# Fitting a minibinder to V-type ATPase subunit E

The target is subunit E of a V-type proton ATPase from Eubacteriales. Its site is mostly helical, a greasy surface bordered by charged side chains, and a 90-residue minibinder lays its first helix along it.

Target sequence: MSGAEKIQAKILEEARAVAEANLNRAKEEAANMIKAATEEAEAKKKQIIEKAELEAAEIKKRIISIAELEARKQKLKAKQEVVDEAFDLALKKLINLPDDEYQSVLTKMISFCVKTGNEEILLSSRDKQRLSPGFLDDLNKALQQKGMPANLKISDETRDITGGFILKSGDVEINNSFEAIIRMNRDDIEPEVIKSLF

Starting binder: GDDDDDDDDDDDDDDDDEDEEERRRRRINRVAAQFIYYILFHLMMESQASRNNPELRERIKEYAPETLDAVRQGDSDEARRLFEEFMDEI

Predicted complex (target, then binder):
Amino acid sequence: MSGAEKIQAKILEEARAVAEANLNRAKEEAANMIKAATEEAEAKKKQIIEKAELEAAEIKKRIISIAELEARKQKLKAKQEVVDEAFDLALKKLINLPDDEYQSVLTKMISFCVKTGNEEILLSSRDKQRLSPGFLDDLNKALQQKGMPANLKISDETRDITGGFILKSGDVEINNSFEAIIRMNRDDIEPEVIKSLF
Amino acid sequence: GDDDDDDDDDDDDDDDDEDEEERRRRRINRVAAQFIYYILFHLMMESQASRNNPELRERIKEYAPETLDAVRQGDSDEARRLFEEFMDEI
Repeated sequence: MSGAEKIQAKILEEARAVAEANLNRAKEEAANMIKAATEEAEAKKKQIIEKAELEAAEIKKRIISIAELEARKQKLKAKQEVVDEAFDLALKKLINLPDDEYQSVLTKMISFCVKTGNEEILLSSRDKQRLSPGFLDDLNKALQQKGMPANLKISDETRDITGGFILKSGDVEINNSFEAIIRMNRDDIEPEVIKSLF
Repeated sequence: GDDDDDDDDDDDDDDDDEDEEERRRRRINRVAAQFIYYILFHLMMESQASRNNPELRERIKEYAPETLDAVRQGDSDEARRLFEEFMDEI
């Protein structure tokens, strides 16, 4: 090998060593970039999954809470419907008493509720037709025995009530219908009725 | 056994679904009777006669539970008797 051939071979060997070193450095840098990207992707994937799991748990809790509230509302509504059914039956039983018994109830209740003895009594059309001819006279006699003025009269007007009576004195009317009494006192009556039914 | 006094196999067949519906109906009828007396007692308590007479209000409050207890026990004749007796006193 000539001296010039030895110098050329050395130059080529050094150039190949530099090229190989550059290639190895590029491979290492590319591997590090892929590793970093993979780690970042896995961290983001984990973050997305964890967030979705937390949101799903929150949605589930909300759906269950809404269902429980709705179930409580439906149970309360069903109890109130049964109470309403019993109330309607009570009104029907009361107004469908035999005429003499119903008239006795009205006579006693009106005589108790009258304040002045000059009131006008308003009834339903049905109840007005049921009264015996002597009803008003008997009622006014009861007031006389109490030492009260005995000037009650039954109005020519009727009212749209299920049963009971309305007392009118001048421009003031006092509603003593059976349904009005229950409506006004529902909060006192309903708990006791629920105890009897359930 | 073969005892004539104690053939209990038939008793279970007598307790069917109609007994449960009849028990429900009787319960609703009893509550309806309670409503009737609630109407009458609350009407008396809302009247001006009782509002102006504390002694009368106390008598109504004393008497109402006795009548309602009779209704709850299914003794409608006793409840009627008690109510009529009270109304005759006042």

Every structure and change in binding here is predicted, not measured. Each round applies one or more swaps to the best design so far and is judged against it. Swaps are always in the binder, and the residues they touch belong to the target.

Round 1. L56Y replaces a third-helix leucine that rests on the target's F112. In the prediction, the variant seems to bind about as strongly as the starting design, which stays. Tyrosine rests on the same ring, and the binder's N29 and A49 pick up contacts with L89 and F112. The larger side chain apparently fits without adding much.

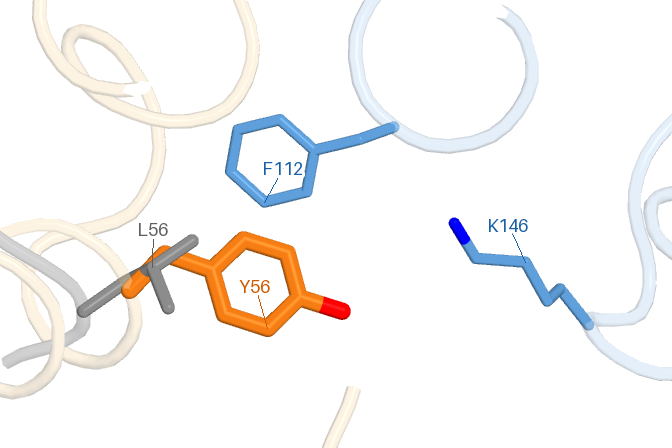
L56Y near the target's F112 and K146, with the old side chain gray, the new one orange and target residues blue. Each close-up shows one of several predicted models, with close polar atoms joined by dashes; only those that persist from model to model count as bonds in the text.

Round 2. I28L changes a first-helix isoleucine lying against A86 and L197. The predicted result is an improvement, and the swap is kept. Leucine only grazes V82, E85, L89 and L197, while the binder's E84 and M87 gain contacts with K108 and F112. The local contacts hardly explain the gain, though leucine generally suits a helix better than isoleucine, which branches close to the backbone.

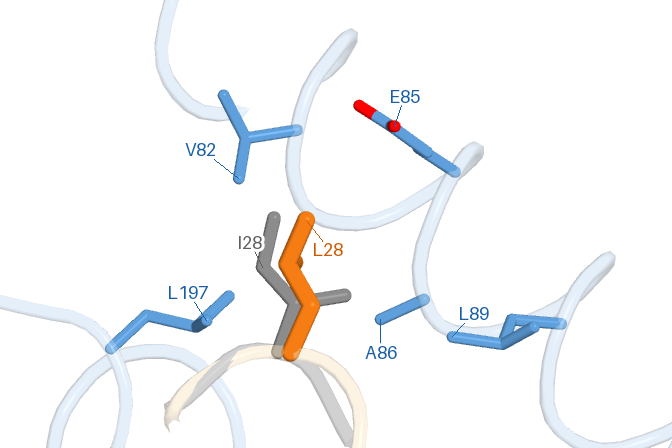
I28L with the target's V82, E85, A86, L89 and L197.

Round 3. L28D+F35K+I39F alters three first-helix residues. L28 brushes the surface around L89, F35 covers A86, F87, A90, I189 and V193, and I39 meets F178, I181 and I182. Predicted binding falls sharply, and the set is dropped. The model cannot place this binder with any confidence. Two charges on a greasy face and a bulkier ring are all plausible causes, but they cannot be separated.

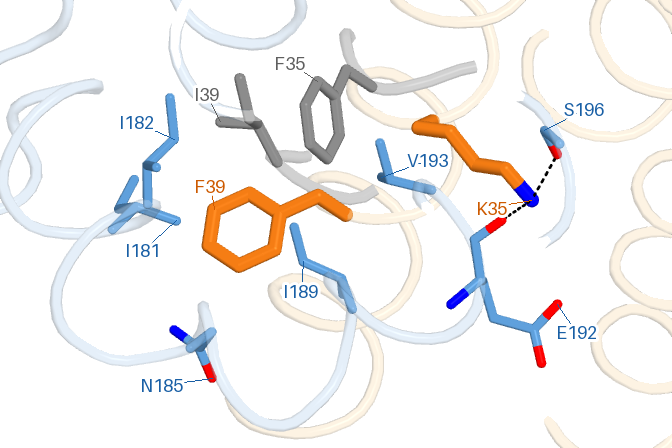
F35K and I39F with target residues including I181, I182, I189 and V193.

Round 4. R27A+S47N+F83V changes a first-helix arginine touching L197, a loop serine against F112 and C113, and a fourth-helix phenylalanine on M109. Set against the best design so far, this variant is a far weaker predicted binder and is discarded. Again no reliable arrangement emerges. Shortening two side chains may remove packing, and asparagine may crowd the loop.

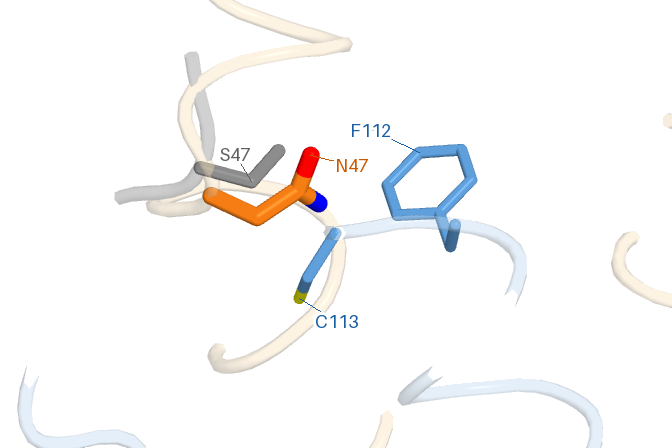
S47N beside the target's F112 and C113.

Round 5. F35I+Y38R+A49E replaces the ring spanning A86 to V193, a first-helix tyrosine on I189 and E192, and a second-helix alanine just within reach of F112. Following these swaps, the binder is expected to hold the target more tightly, and all three carry forward. I35 keeps the ring's partners except I189. R38 keeps the tyrosine's and forms a salt bridge with E192, while E49 lies on F112 and pairs with K146. A few contacts elsewhere fade. Matching charges around an intact greasy center could explain the gain, but no single swap can claim it.

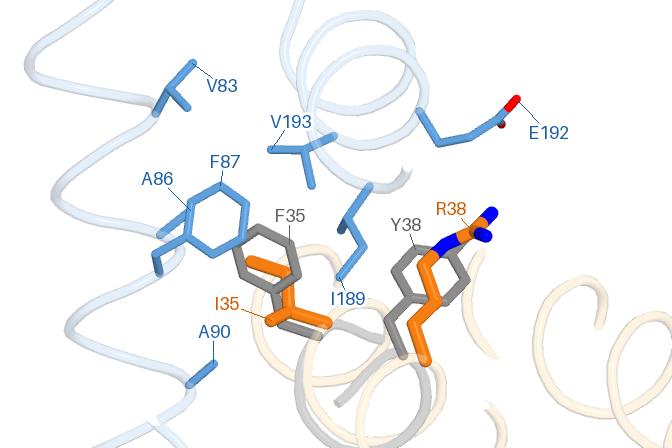
F35I and Y38R with target residues including A86, F87, A90, I189, E192 and V193.

Round 6. S47F puts a ring in place of the loop serine touching F112. The modelled binding looks much weaker, so serine stays. Phenylalanine reaches F112 and C113, and the binder's R51 hydrogen-bonds to the V114 backbone. However, its Q48 loses K115, and its E49 loses both F112 and K146. The bulk probably pushes these neighbors away, and crowding would also fit the asparagine in round 4.

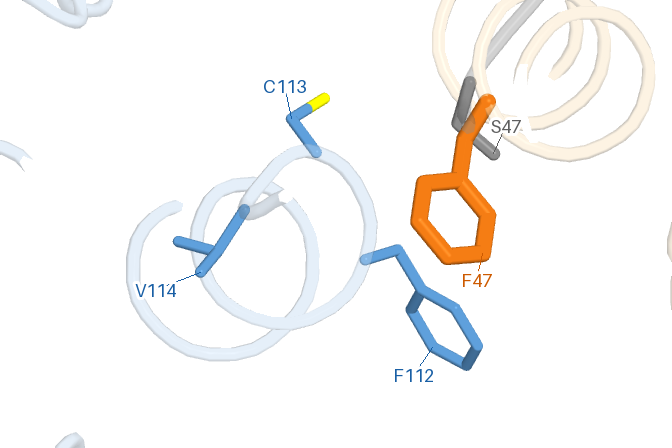
S47F with the target's F112, C113 and V114.

Round 7. Q48P changes the glutamine at the start of the second helix, which touches K115. The prediction is an improvement on the best design so far, and proline is adopted. It keeps K115 and adds C113. Proline is often comfortable at the start of a helix, and its rigid ring may steady this corner against the target's loop.

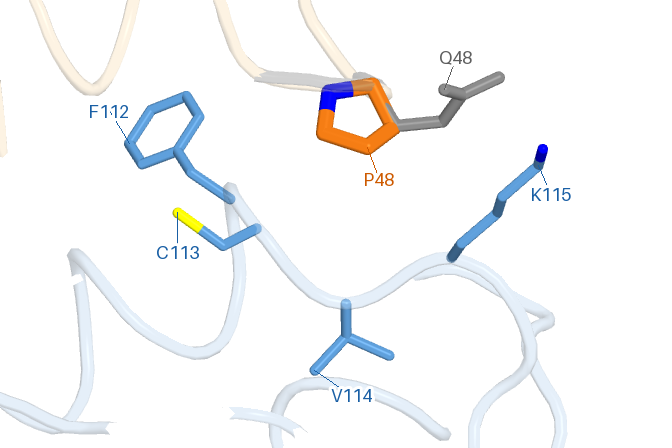
Q48P with the target's F112, C113, V114 and K115.

Round 8. M87L replaces a fourth-helix methionine that lies against K108 and M109 and hydrogen-bonds to K108 through its backbone. Predicted binding is essentially unchanged, and methionine remains. Leucine preserves both interactions with K108 but misses M109, so that one contact seems dispensable.

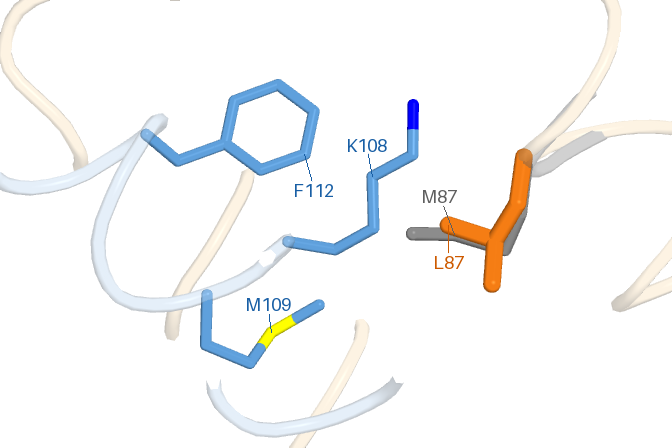
M87L with the target's K108, M109 and F112.

Round 9. R27Y+I35V+L56M changes the arginine that touches L197 and hydrogen-bonds to its backbone, the isoleucine on A86, F87, A90 and V193, and the leucine on F112. The variant is computed to be a much weaker binder and is set aside. Y27 keeps L197 and adds a hydrogen bond to the S196 backbone, and M56 still meets F112. V35 gains I182 but gives up A86 and V193. Valine may underfill this spot, though it is not tested alone.

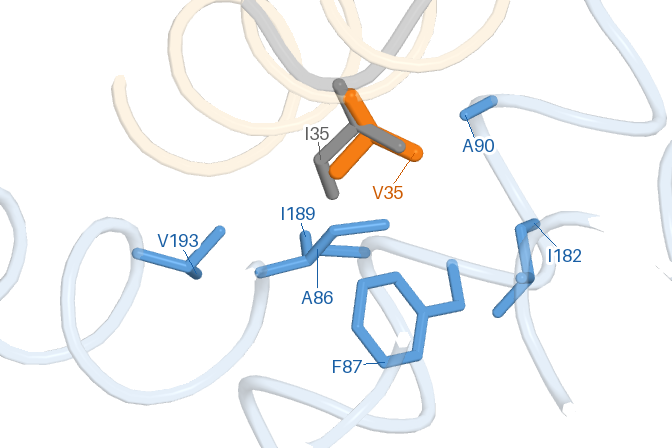
I35V with the target's A86, F87, A90, I182, I189 and V193.

Round 10. N29H replaces a first-helix asparagine resting against K93. With this swap, the binder should, by prediction, hold on about as tightly as before, so it is not kept. Histidine touches L89 and hydrogen-bonds to K93. A bond to a flexible lysine may earn little when water can do the same job.

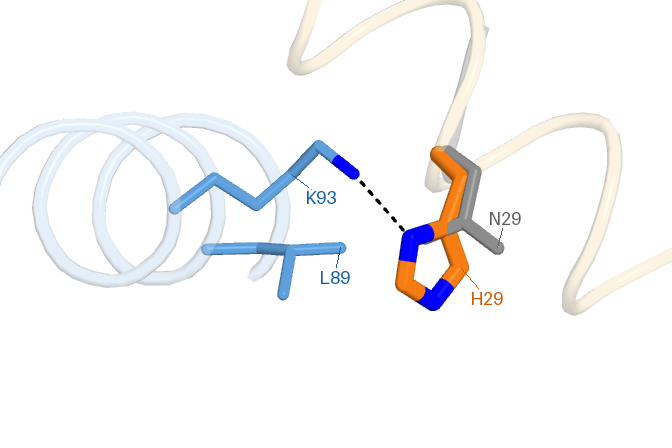
N29H beside the target's L89 and K93.

Round 11. A32Y enlarges a first-helix alanine that sits against L89 and A90. The variant appears to bind less strongly in the model, and alanine stays. Tyrosine adds A86 and K93, and the binder's H42 and L43 gain contacts farther along. Yet its R24 and L28 lose E85, and its R27 loses the hydrogen bond to L197. The ring probably acts as a wedge, shifting the helix.

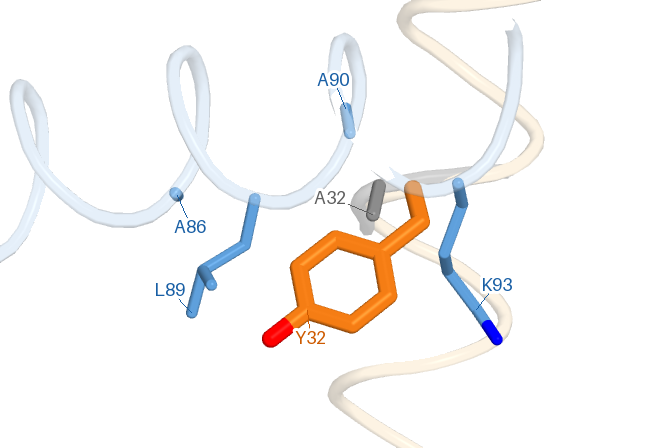
A32Y with the target's A86, L89, A90 and K93.

Round 12. E49S removes the glutamate that lies on F112 and forms a salt bridge with K146. The predicted result is no real change, and glutamate is retained. The serine residue loses K146 but still touches F112 and hydrogen-bonds to the backbones of S111 and F112. Either these bonds compensate or the salt bridge contributes little.

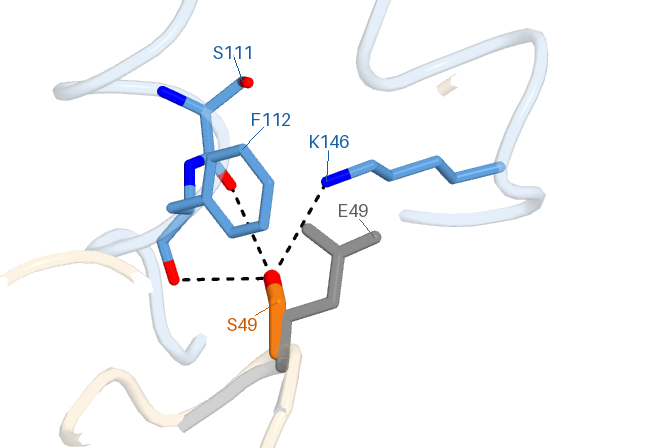
E49S with the target's S111, F112 and K146.

Round 13. I36L changes a first-helix isoleucine nestled against A90 and L94. Computed binding stays about level, so isoleucine stays too. Leucine keeps L94 and trades A90 for K93. Elsewhere some contacts form and others break, including the salt bridge from the binder's R24 to E85. Either greasy shape seems to serve.

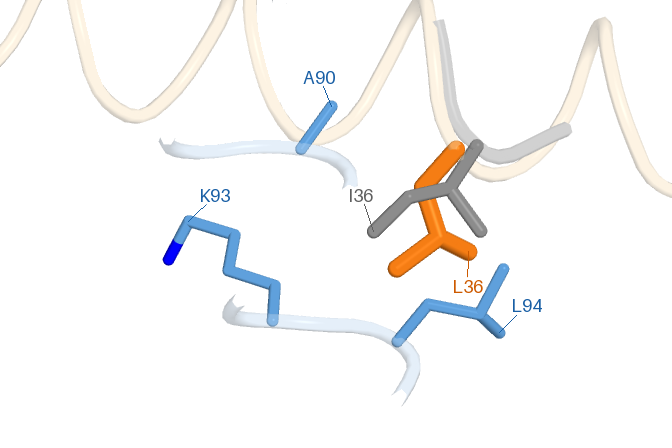
I36L with the target's A90, K93 and L94.

Round 14. L40P replaces a leucine within the first helix that leans on M109. Against the best design so far, this is a weaker predicted binder, and it is dropped. Proline still touches M109, but the binder's M44 no longer does, and its R27 lets go of L197. Lacking a backbone hydrogen to donate, proline probably distorts the helix here in a way it need not at position 48.

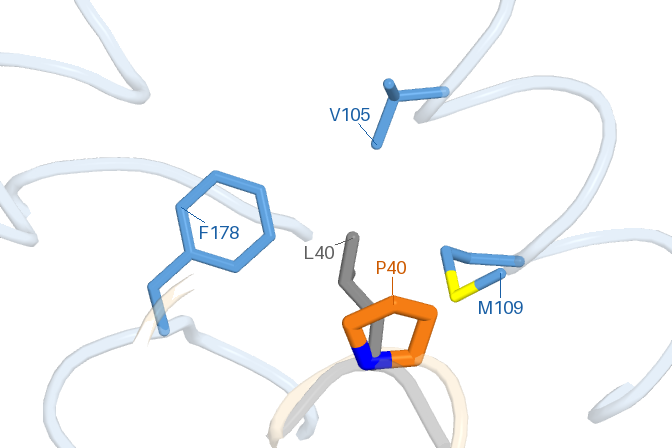
L40P with the target's V105, M109 and F178.

Round 15. R80Q removes a fourth-helix arginine that forms a salt bridge with E101. The binder is expected to bind just about as tightly, and the swap is passed over. Glutamine finds no lasting partner on the target, which suggests that this outlying charge pair carries little weight.

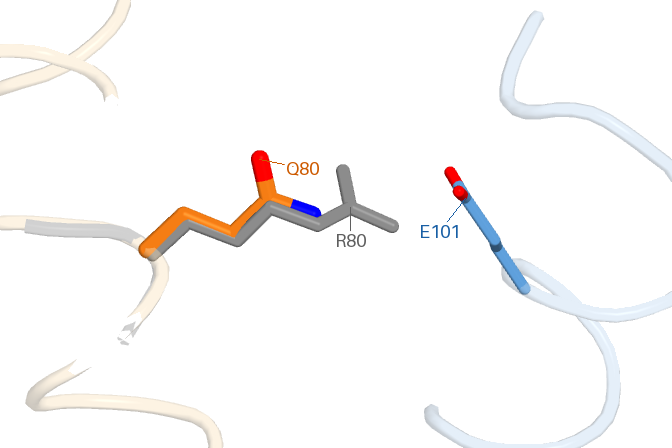
R80Q near the target's E101.

Round 16. L56M+R72Y+M87L changes the leucine on F112, a third-helix arginine paired with E192, and the methionine on K108 and M109. Predicted binding seems much the same, and none is adopted. M56 holds F112, L87 again keeps only K108, and Y72 merely skims E192 and S196. New contacts from the binder's L40, S47 and E49 may offset the lost salt bridge. With L56M tolerated here, suspicion for round 9 shifts toward R27Y or I35V.

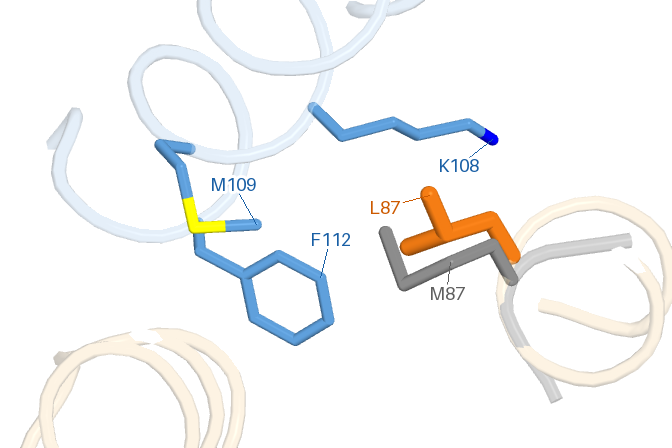
M87L, one of this round's swaps, with the target's K108, M109 and F112.

Round 17. R24K replaces the first-helix arginine that forms a salt bridge with E85. The model shows no clear change in binding, so arginine remains. Lysine keeps the charge but makes no persistent contact with the target. This pairing at the edge of the site looks optional.

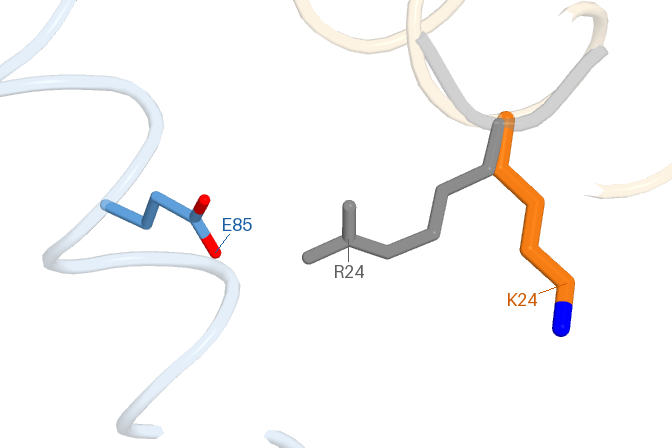
R24K near the target's E85.

Round 18. M87Q puts an amide in place of the methionine on K108 and M109. Predicted binding is reduced, and the swap is rejected. Glutamine still touches K108 but loses the backbone hydrogen bond and M109, and the binder's M44 loses M109 too. Since leucine also misses M109 without penalty, the likelier problem is a polar group unsettling a greasy cluster.

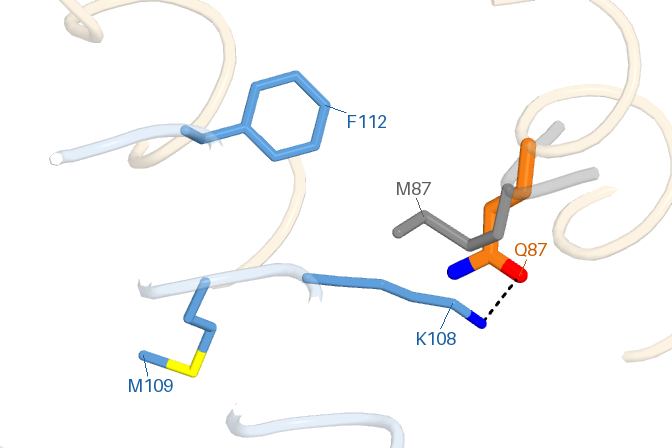
M87Q with the target's K108, M109 and F112.

The best design overall comes from round 7 and carries I28L+F35I+Y38R+Q48P+A49E. It is predicted to bind far better than the start, with a confidently modelled interface. In that final model, the binder's R38 rests on I189 without the salt bridge to E192 seen earlier.

Final binder: GDDDDDDDDDDDDDDDDEDEEERRRRRLNRVAAQIIYRILFHLMMESPESRNNPELRERIKEYAPETLDAVRQGDSDEARRLFEEFMDEI

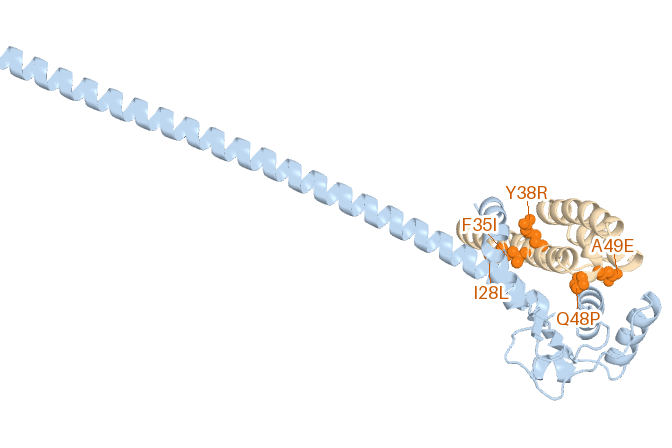
The whole final complex, with the target pale blue, the binder pale orange and the side chains that differ from the start as orange spheres.

So what does this target want? The predictions favor an unbroken first helix with a greasy face. The binder's L28, V31, I35 and I36 cover the target's surface from A86 to L94, along with V193 and L197, while its I39, L40, L43 and M44 reach I181, I182, M109 and F112. Position 32 does better small. Position 87 favors methionine or leucine, and position 56 accepts several hydrophobic shapes. Beside the target's F112 to K115, the preference is a small serine at 47 followed by proline at 48.

Salt bridges from binder positions 24, 49, 72 and 80 look negotiable. The predictions argue against large rings at 32 or 47, proline at 40 and glutamine at 87. Charges on the greasy face, valine at 35 and replacing R27 also call for caution, though they appear only in combinations.